The target is a bacterial pyridoxamine 5'-phosphate oxidase N-terminal domain-containing protein.

Target sequence: MTMVLPDNVKKFLSKPNFAVVATVSPSGRPQATPVWFMLDGDDILINTAKGRVKLRNLHANPRVSLAIVDRDNPYAYVQIQGTVTGFDEKNGARDIDRLSVRYRGEKYNYQSGNTPADRVSVRIKPTGFSGIR

Starting minibinder sequence: VEVELDESDDEARKAAILVAFLNDGRADFLIEYKTDPNGDIYFYVTFRDRRTGKTYLLRLKLEP

Structure prediction before any mutation:
């Protein structure tokens, strides 16, 4: 049975804080990277690019963890366990633009060598959470 | 007792430590975000292992 995050946790997640996303390789090697994220209903949406280690890891093992810390209060944080339920290449470019507007106030700048066709949205359904305040 | 990881250390080792602490729930941690003059955002993550008292410091660059 899928988990729905409580309203107070969703309120915390509605702020444009950064998430550290944790993934594991097929051989069990862990990776953690900072990402932009947003809520989409009861799910968490992140965006990455083709060729990134985290994307290969999530294709092989959909189990994922996120740590989100309040930018203005480093003692306020939420940890979320989740499972990837979808990879969306069709809307990848749209979604990185939405994330870029949320965090930077402008569309995503592709000067880093990736293209709109490379972007992939990753949908994460929460399965657990914890927090320290 | 504190053990610091150098910023030049392998990103995979830094990630492994962070993931282990997140999955185990056994650490206290503090994360600070800092923006450099170029607008790049860095995470300075301090963990304290509750069982051993060891402290780790990681610096991660946000790359969307």
């Amino acid at each position: 049975m899928t988990m729905v995050l409580p309203d107070n946790v969703k309120k915390f997640l509605s702020k444009p804080n950064f998430a550290v996303v944790a993934t594991v390789s097929p051989s069990g090697r862990p990776q953690a990277t900072p990402v932009w994220f947003m809520l989409d209903g009861d799910d968490i949406l992140i965006n990455t690019a083709k060729g990134r280690v985290k994307l290969r890891n999530l294709h092989a093992n959909p189990r994922v963890s996120l740590a989100i810390v309040d930018r203005d209060n480093p003692y306020a944080y939420v940890q979320i366990q989740g499972t990837v339920t979808g990879f969306d290449e069709k809307n990848g470019a749209r979604d990185i633009d939405r994330l870029s507007v949320r965090y930077r106030g402008e569309k995503y700048n592709y000067q880093s060598g990736n293209t709109p066709a490379d972007r992939v949205s990753v949908r994460i359904k929460p399965t657990g959470f914890s927090g320290i305040r | 007792v504190e053990v610091e990881l150098d910023e030049s250390d392998d990103e995979a080792r830094k990630a492994a430590i962070l993931v282990a602490f997140l999955n185990d729930g056994r650490a206290d941690f503090l994360i600070e975000y800092k923006t450099d003059p170029n607008g790049d955002i860095y995470f300075y993550v301090t963990f304290r292992d509750r069982r051993t008292g060891k402290t780790y410091l990681l610096r991660l660059k946000l790359e969307p």

All structures and binding effects described here are computed predictions, not measurements.

## Round 1

Is D10P+F43W likely to strengthen binding?

Result: No, it is predicted to weaken it, and the starting sequence remains the working design. Neither version has a reliably modelled position on the target, so contacts cannot say why. Proline may disturb the binder's helix, or tryptophan may be too bulky for its second strand.

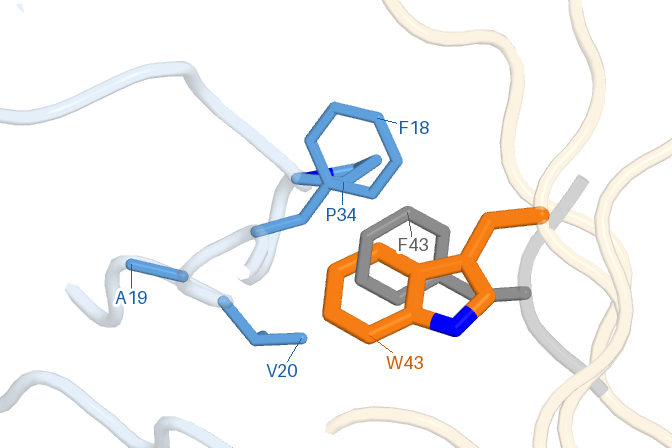
F43W, with the old side chain in gray, the new one in orange, and target residues Phe18, Ala19, Val20 and Pro34 in blue. Only one of the repeated predictions is pictured each time, with dashes for its possible hydrogen bonds; the discussion ignores those that don't recur across predictions.

## Round 2

Does L62A favour or disfavour binding?

Result: It disfavours predicted binding and is dropped. The swap strips most of a hydrophobic side chain from the binder's C-terminal loop. With the binding mode still uncertain, no particular lost contact can be blamed.

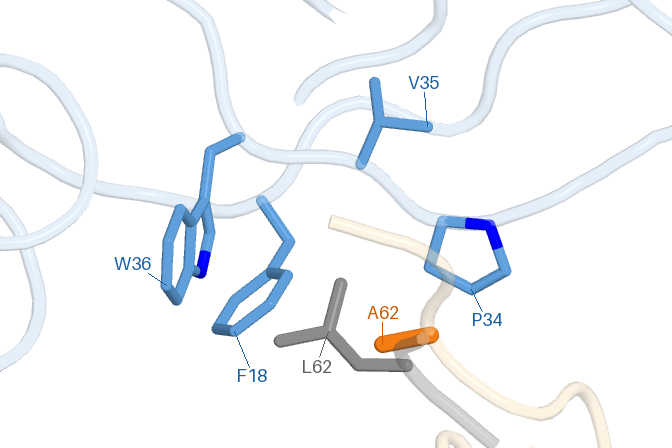
L62A beside target residues Phe18, Pro34, Val35 and Trp36.

## Round 3

Which way, if any, does L62V+P64A move binding?

Result: Downward: modelled binding deteriorates, and neither swap is kept. Valine shortens the side chain at binder position 62, while alanine removes a rigid proline ring from the same loop. Either could be responsible, and there is no dependable complex to consult.

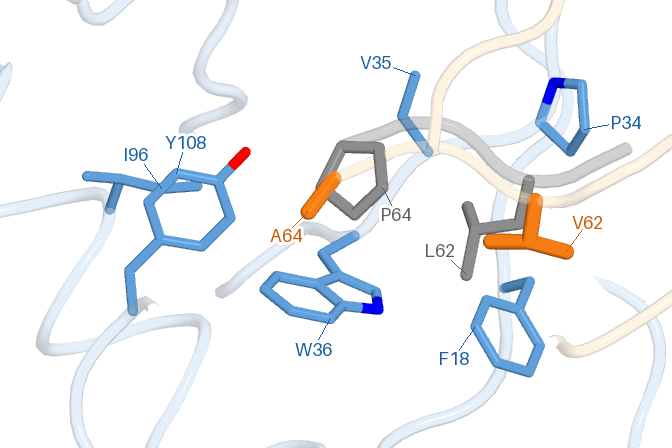
L62V+P64A with target residues Phe18, Pro34, Val35, Trp36, Ile96 and Tyr108.

## Round 4

Is A15V likely to strengthen binding?

Result: No, it is predicted to be neutral, so Ala15 stays. Valine adds a small, branched hydrophobic group to the binder's helix, but the binder still finds no clear seat on the target.

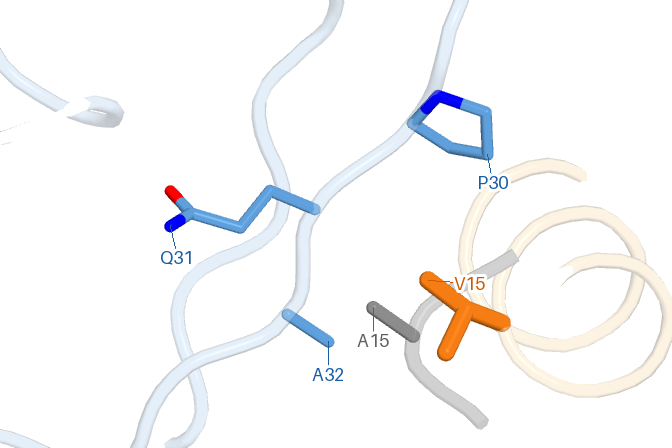
A15V near target residues Pro30, Gln31 and Ala32.

## Round 5

Does A15I favour or disfavour binding?

Result: It does neither in the prediction, and the working design stands. Isoleucine is a carbon larger than valine and leaves the placement just as uncertain, suggesting that hydrophobic bulk here is not what the binder lacks.

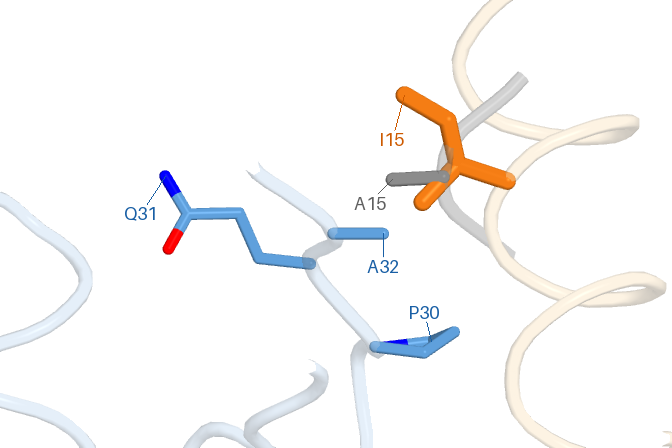
A15I near target residues Pro30, Gln31 and Ala32.

## Round 6

Which way, if any, does V19A move binding?

Result: Neither way: computed binding is about the same, and Val19 stays. Alanine is smaller than valine and generally suits a helix better, but neither version yields trustworthy contacts to compare.

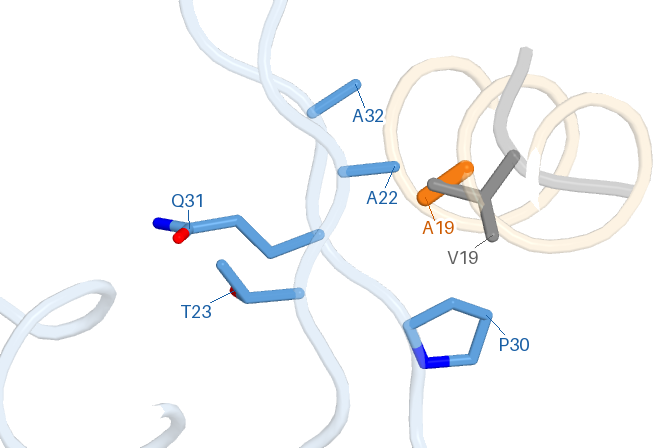
V19A among target residues Ala22, Thr23, Pro30, Gln31 and Ala32.

## Round 7

Is L62M likely to strengthen binding?

Result: No, the expected effect is neutral, and Leu62 stays. Methionine roughly preserves leucine's size and oiliness. Since alanine fares worse, this loop position may need a sizeable hydrophobic group, though no reliable contacts confirm that.

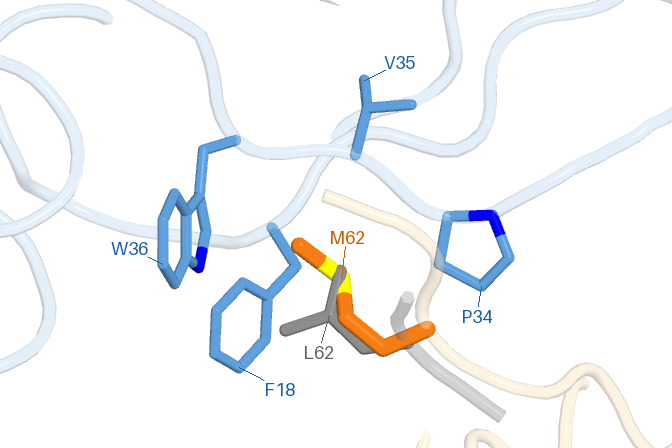
L62M beside target residues Phe18, Pro34, Val35 and Trp36.

## Round 8

Does A15G+L22A+I41L favour or disfavour binding?

Result: It disfavours modelled binding, and all three swaps are discarded. Glycine can loosen the binder's helix, L22A removes hydrophobic surface from it, and I41L reshapes a side chain on the second strand. The binder's placement remains unresolved, as does each swap's share of the loss.

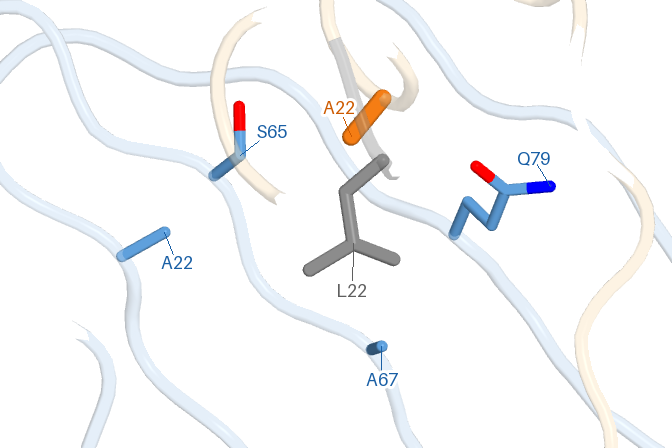
L22A with target residues Ala22, Ser65, Ala67 and Gln79.

## Round 9

Which way, if any, does A12E+F43L move binding?

Result: Upward: predicted binding improves, and both swaps enter the working design. The binder now has a well-defined place on the target. Glu12, in its helix, lies against the target's Arg29 and forms a salt bridge with it. Leu43, on its second strand, meets the target's Phe18 and Pro34. An acid suits the positive arginine and leucine suits the nonpolar rings, but this round cannot divide the credit.

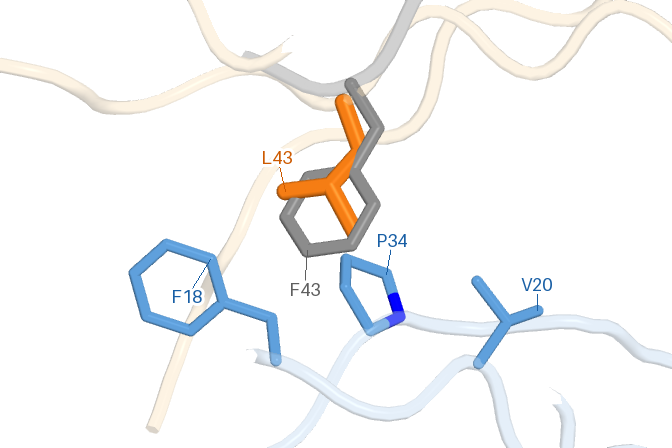
F43L with target residues Phe18, Val20 and Pro34.

## Round 10

Is A15H+E63R likely to strengthen binding?

Result: No, it is predicted to be neutral and is not kept. In the binder's helix, Ala15 touches the target's Gln31. His15 instead rests on target Ala32 and hydrogen-bonds to its backbone, and binder Leu18 also reaches that residue, with no evident net benefit. Binder position 63 bonds to target Arg52 through its own backbone in both versions, which may explain why reversing its charge is tolerated.

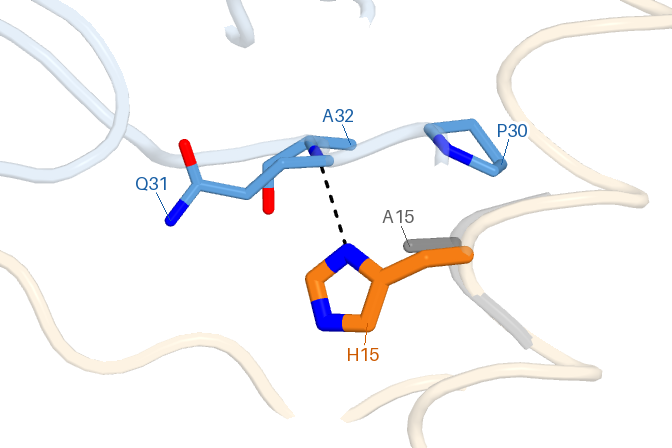
A15H near target residues Pro30, Gln31 and Ala32.

## Round 11

Does E12A+L62Q favour or disfavour binding?

Result: It disfavours computed binding, so the working design stands. The variant no longer has a clear binding mode. Alanine cannot make Glu12's salt bridge to target Arg29, and glutamine puts a polar amide where binder Leu62 nestles among target Phe18, Pro34, Val35 and Trp36. Either change, or both, could account for the loss.

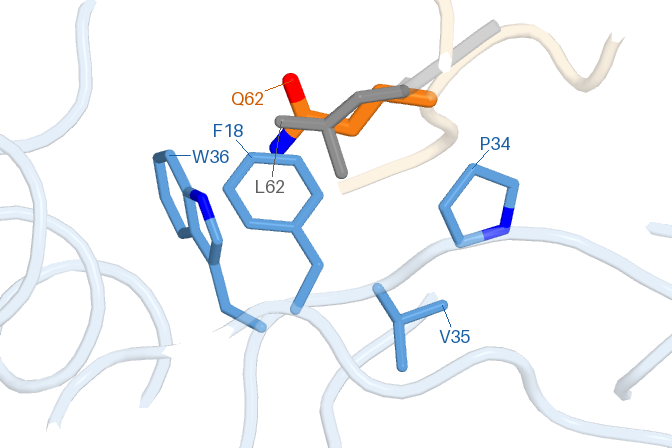
L62Q beside target residues Phe18, Pro34, Val35 and Trp36.

## Round 12

Which way, if any, does A20E+F29L+Y33H move binding?

Result: Upward: modelled binding improves, and all three swaps are carried forward. Position 20 in the binder's helix makes no consistent target contact before or after. On the first strand, Phe29 touches target Tyr77 and Gln79, while Leu29 keeps only Tyr77. His33 retains Tyr33's contact with target Phe18, but hydrogen-bonds to the target backbone at Arg71 instead of Val69.

The intervening strand also engages: binder Leu30 meets target Tyr75, Ile31 forms a backbone-to-backbone hydrogen bond with target Pro74, and Glu32 leans on that proline. Binder Ala15 loses touch with target Gln31. The smaller side chains may let the strand settle closer, although no single swap can be credited.

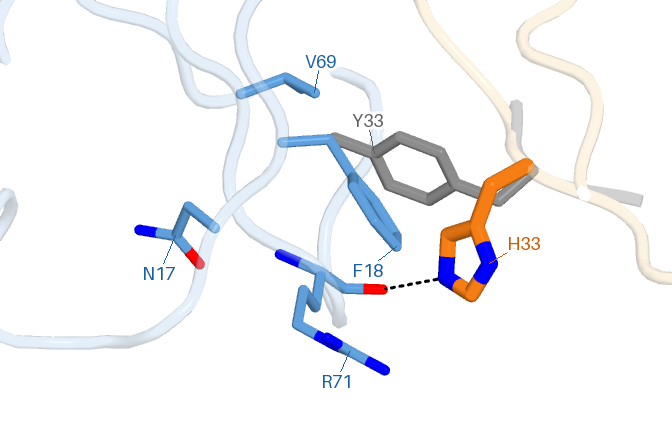
Y33H with target residues Asn17, Phe18, Val69 and Arg71.

## Round 13

Is N23L likely to strengthen binding?

Result: Yes, it is predicted to, and Leu23 joins the working design. Asn23, in the binder's helix, hydrogen-bonds to target Ser65. Leucine gives up that bond, lies across target Arg63, Val64 and Ser65, and bonds to Arg63 through its backbone.

Binder Asp24 gains a salt bridge to target Arg63, and the backbones of binder Leu22 and Leu29 bond to target Ser65 and Tyr77, respectively. Binder Pro64 loses its backbone bond to target Arg119. A hydrophobic side chain seems to seat the helix better, allowing polar contacts to form around it.

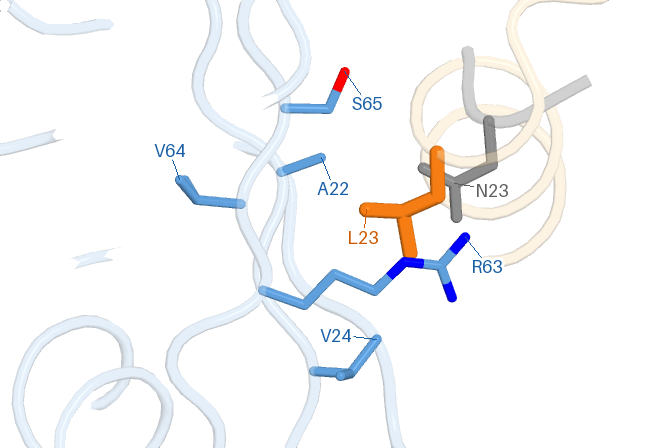
N23L among target residues Ala22, Val24, Arg63, Val64 and Ser65.

## Round 14

Does L43F favour or disfavour binding?

Result: It strongly disfavours predicted binding, and Leu43 stays. Phenylalanine still touches target Phe18 and Pro34, but contacts slip elsewhere: binder Leu29 loses its backbone bond to target Tyr77, His33 no longer rests against target Arg71, and Leu62 parts from target Phe18. The larger ring probably crowds the interface. That would also fit the decline with tryptophan in round 1, and suggests that F43L contributes to the gain in round 9.

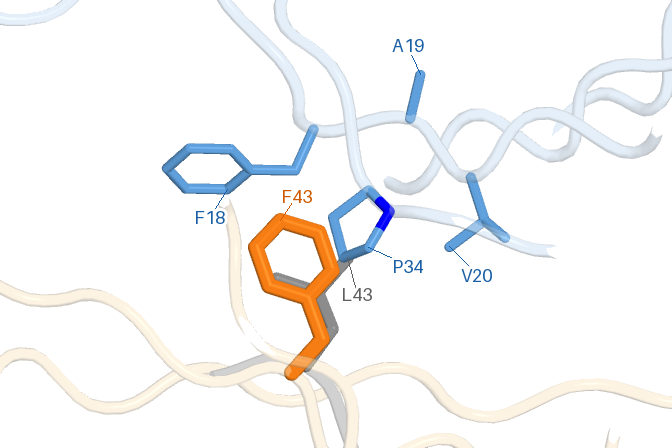
L43F with target residues Phe18, Ala19, Val20 and Pro34.

## Round 15

Which way, if any, does H33L move binding?

Result: Sharply downward: computed binding deteriorates greatly, so His33 is retained. Leucine still meets target Phe18, but loses both the contact with target Arg71 and the hydrogen bond to its backbone. Along the same binder strand, Leu29 lets go of target Tyr77 and Ile31 loses its backbone bond to target Pro74. Histidine and tyrosine can both donate a side-chain hydrogen bond, which leucine cannot, and histidine's bond appears to pin this strand in place.

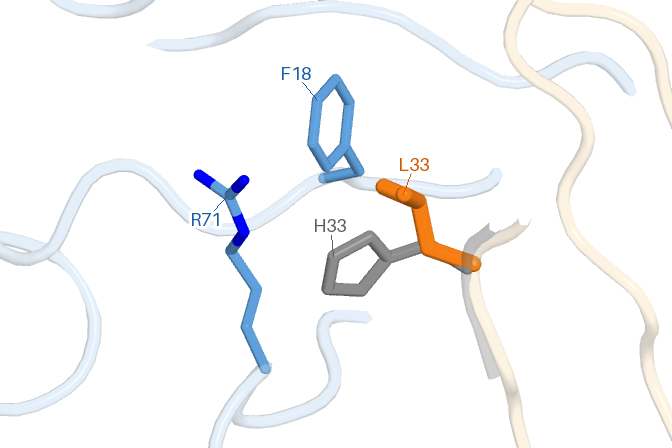
H33L beside target residues Phe18 and Arg71.

## Round 16

Is V19A likely to strengthen binding in the present working design?

Result: Yes, the predicted gain is large, and the swap is kept. Binder Ala19 touches the same target residues as valine: Ala22, Pro30, Gln31 and Ala32. Nearby in the helix, Leu18 reaches target Ala32, and Leu22 gains contact with target Val20 and a backbone bond to target Gln81, while Ala16 leaves target Pro30.

The smaller side chain may let the helix sit closer. The same swap is neutral in round 6, so its value seems to depend on the rest of the interface being established.

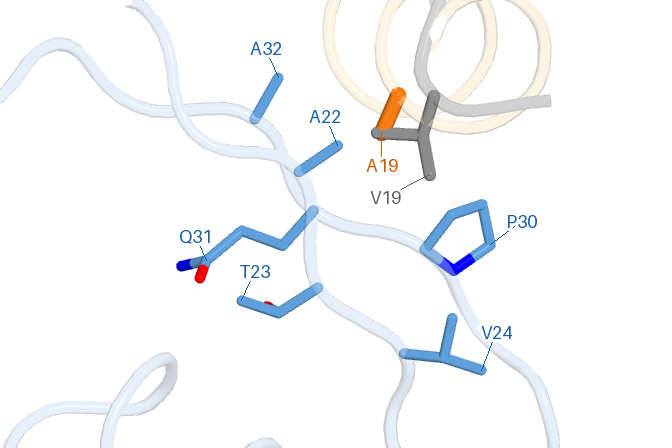
V19A among target residues Ala22, Thr23, Val24, Pro30, Gln31 and Ala32.

## What does this target want from a binder?

The best design overall carries A12E+V19A+A20E+N23L+F29L+Y33H+F43L. It has a confidently modelled interface and is predicted to bind far better than the start.

Final sequence: VEVELDESDDEERKAAILAEFLLDGRADLLIEHKTDPNGDIYLYVTFRDRRTGKTYLLRLKLEP

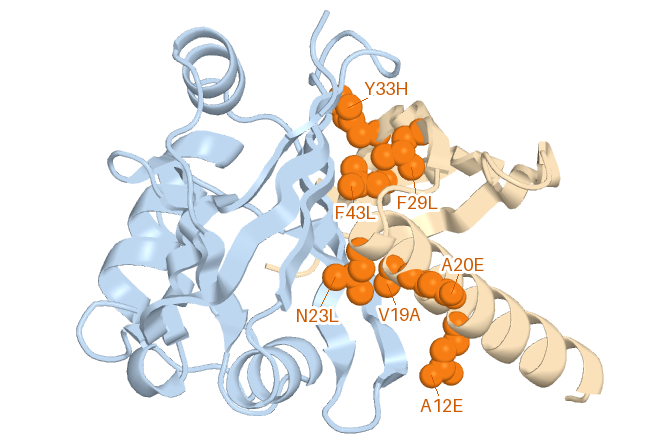
The final complex, with the target in pale blue, the binder in pale orange, and side chains that differ from the start as orange spheres.

On the binder's helix, the predictions favour a small residue at 19, facing target Ala22 and Pro30 to Ala32, and leucines at 22 and 23 against the target's strands. Acidic Glu12 and Asp24 complement target Arg29 and Arg63, though neither is tested alone.

On the first strand, they favour histidine at 33, which both touches target Phe18 and bonds to the backbone of target Arg71. Binder Ala27, Leu29 and Ile31 add backbone bonds to target Gln79, Tyr77 and Pro74. The target's hydrophobic patch around Phe18 and Pro34 is best served by medium-sized nonpolar side chains, such as binder Leu43, Leu60 and Leu62.

The predictions argue against an aromatic ring at binder position 43, losing the hydrogen-bond donor at 33, or trimming 62 to alanine, and they show no reward for bulk at 15. Close fit appears to matter more than size, and a swap that does nothing in a poorly seated binder can be worth revisiting once the interface has formed.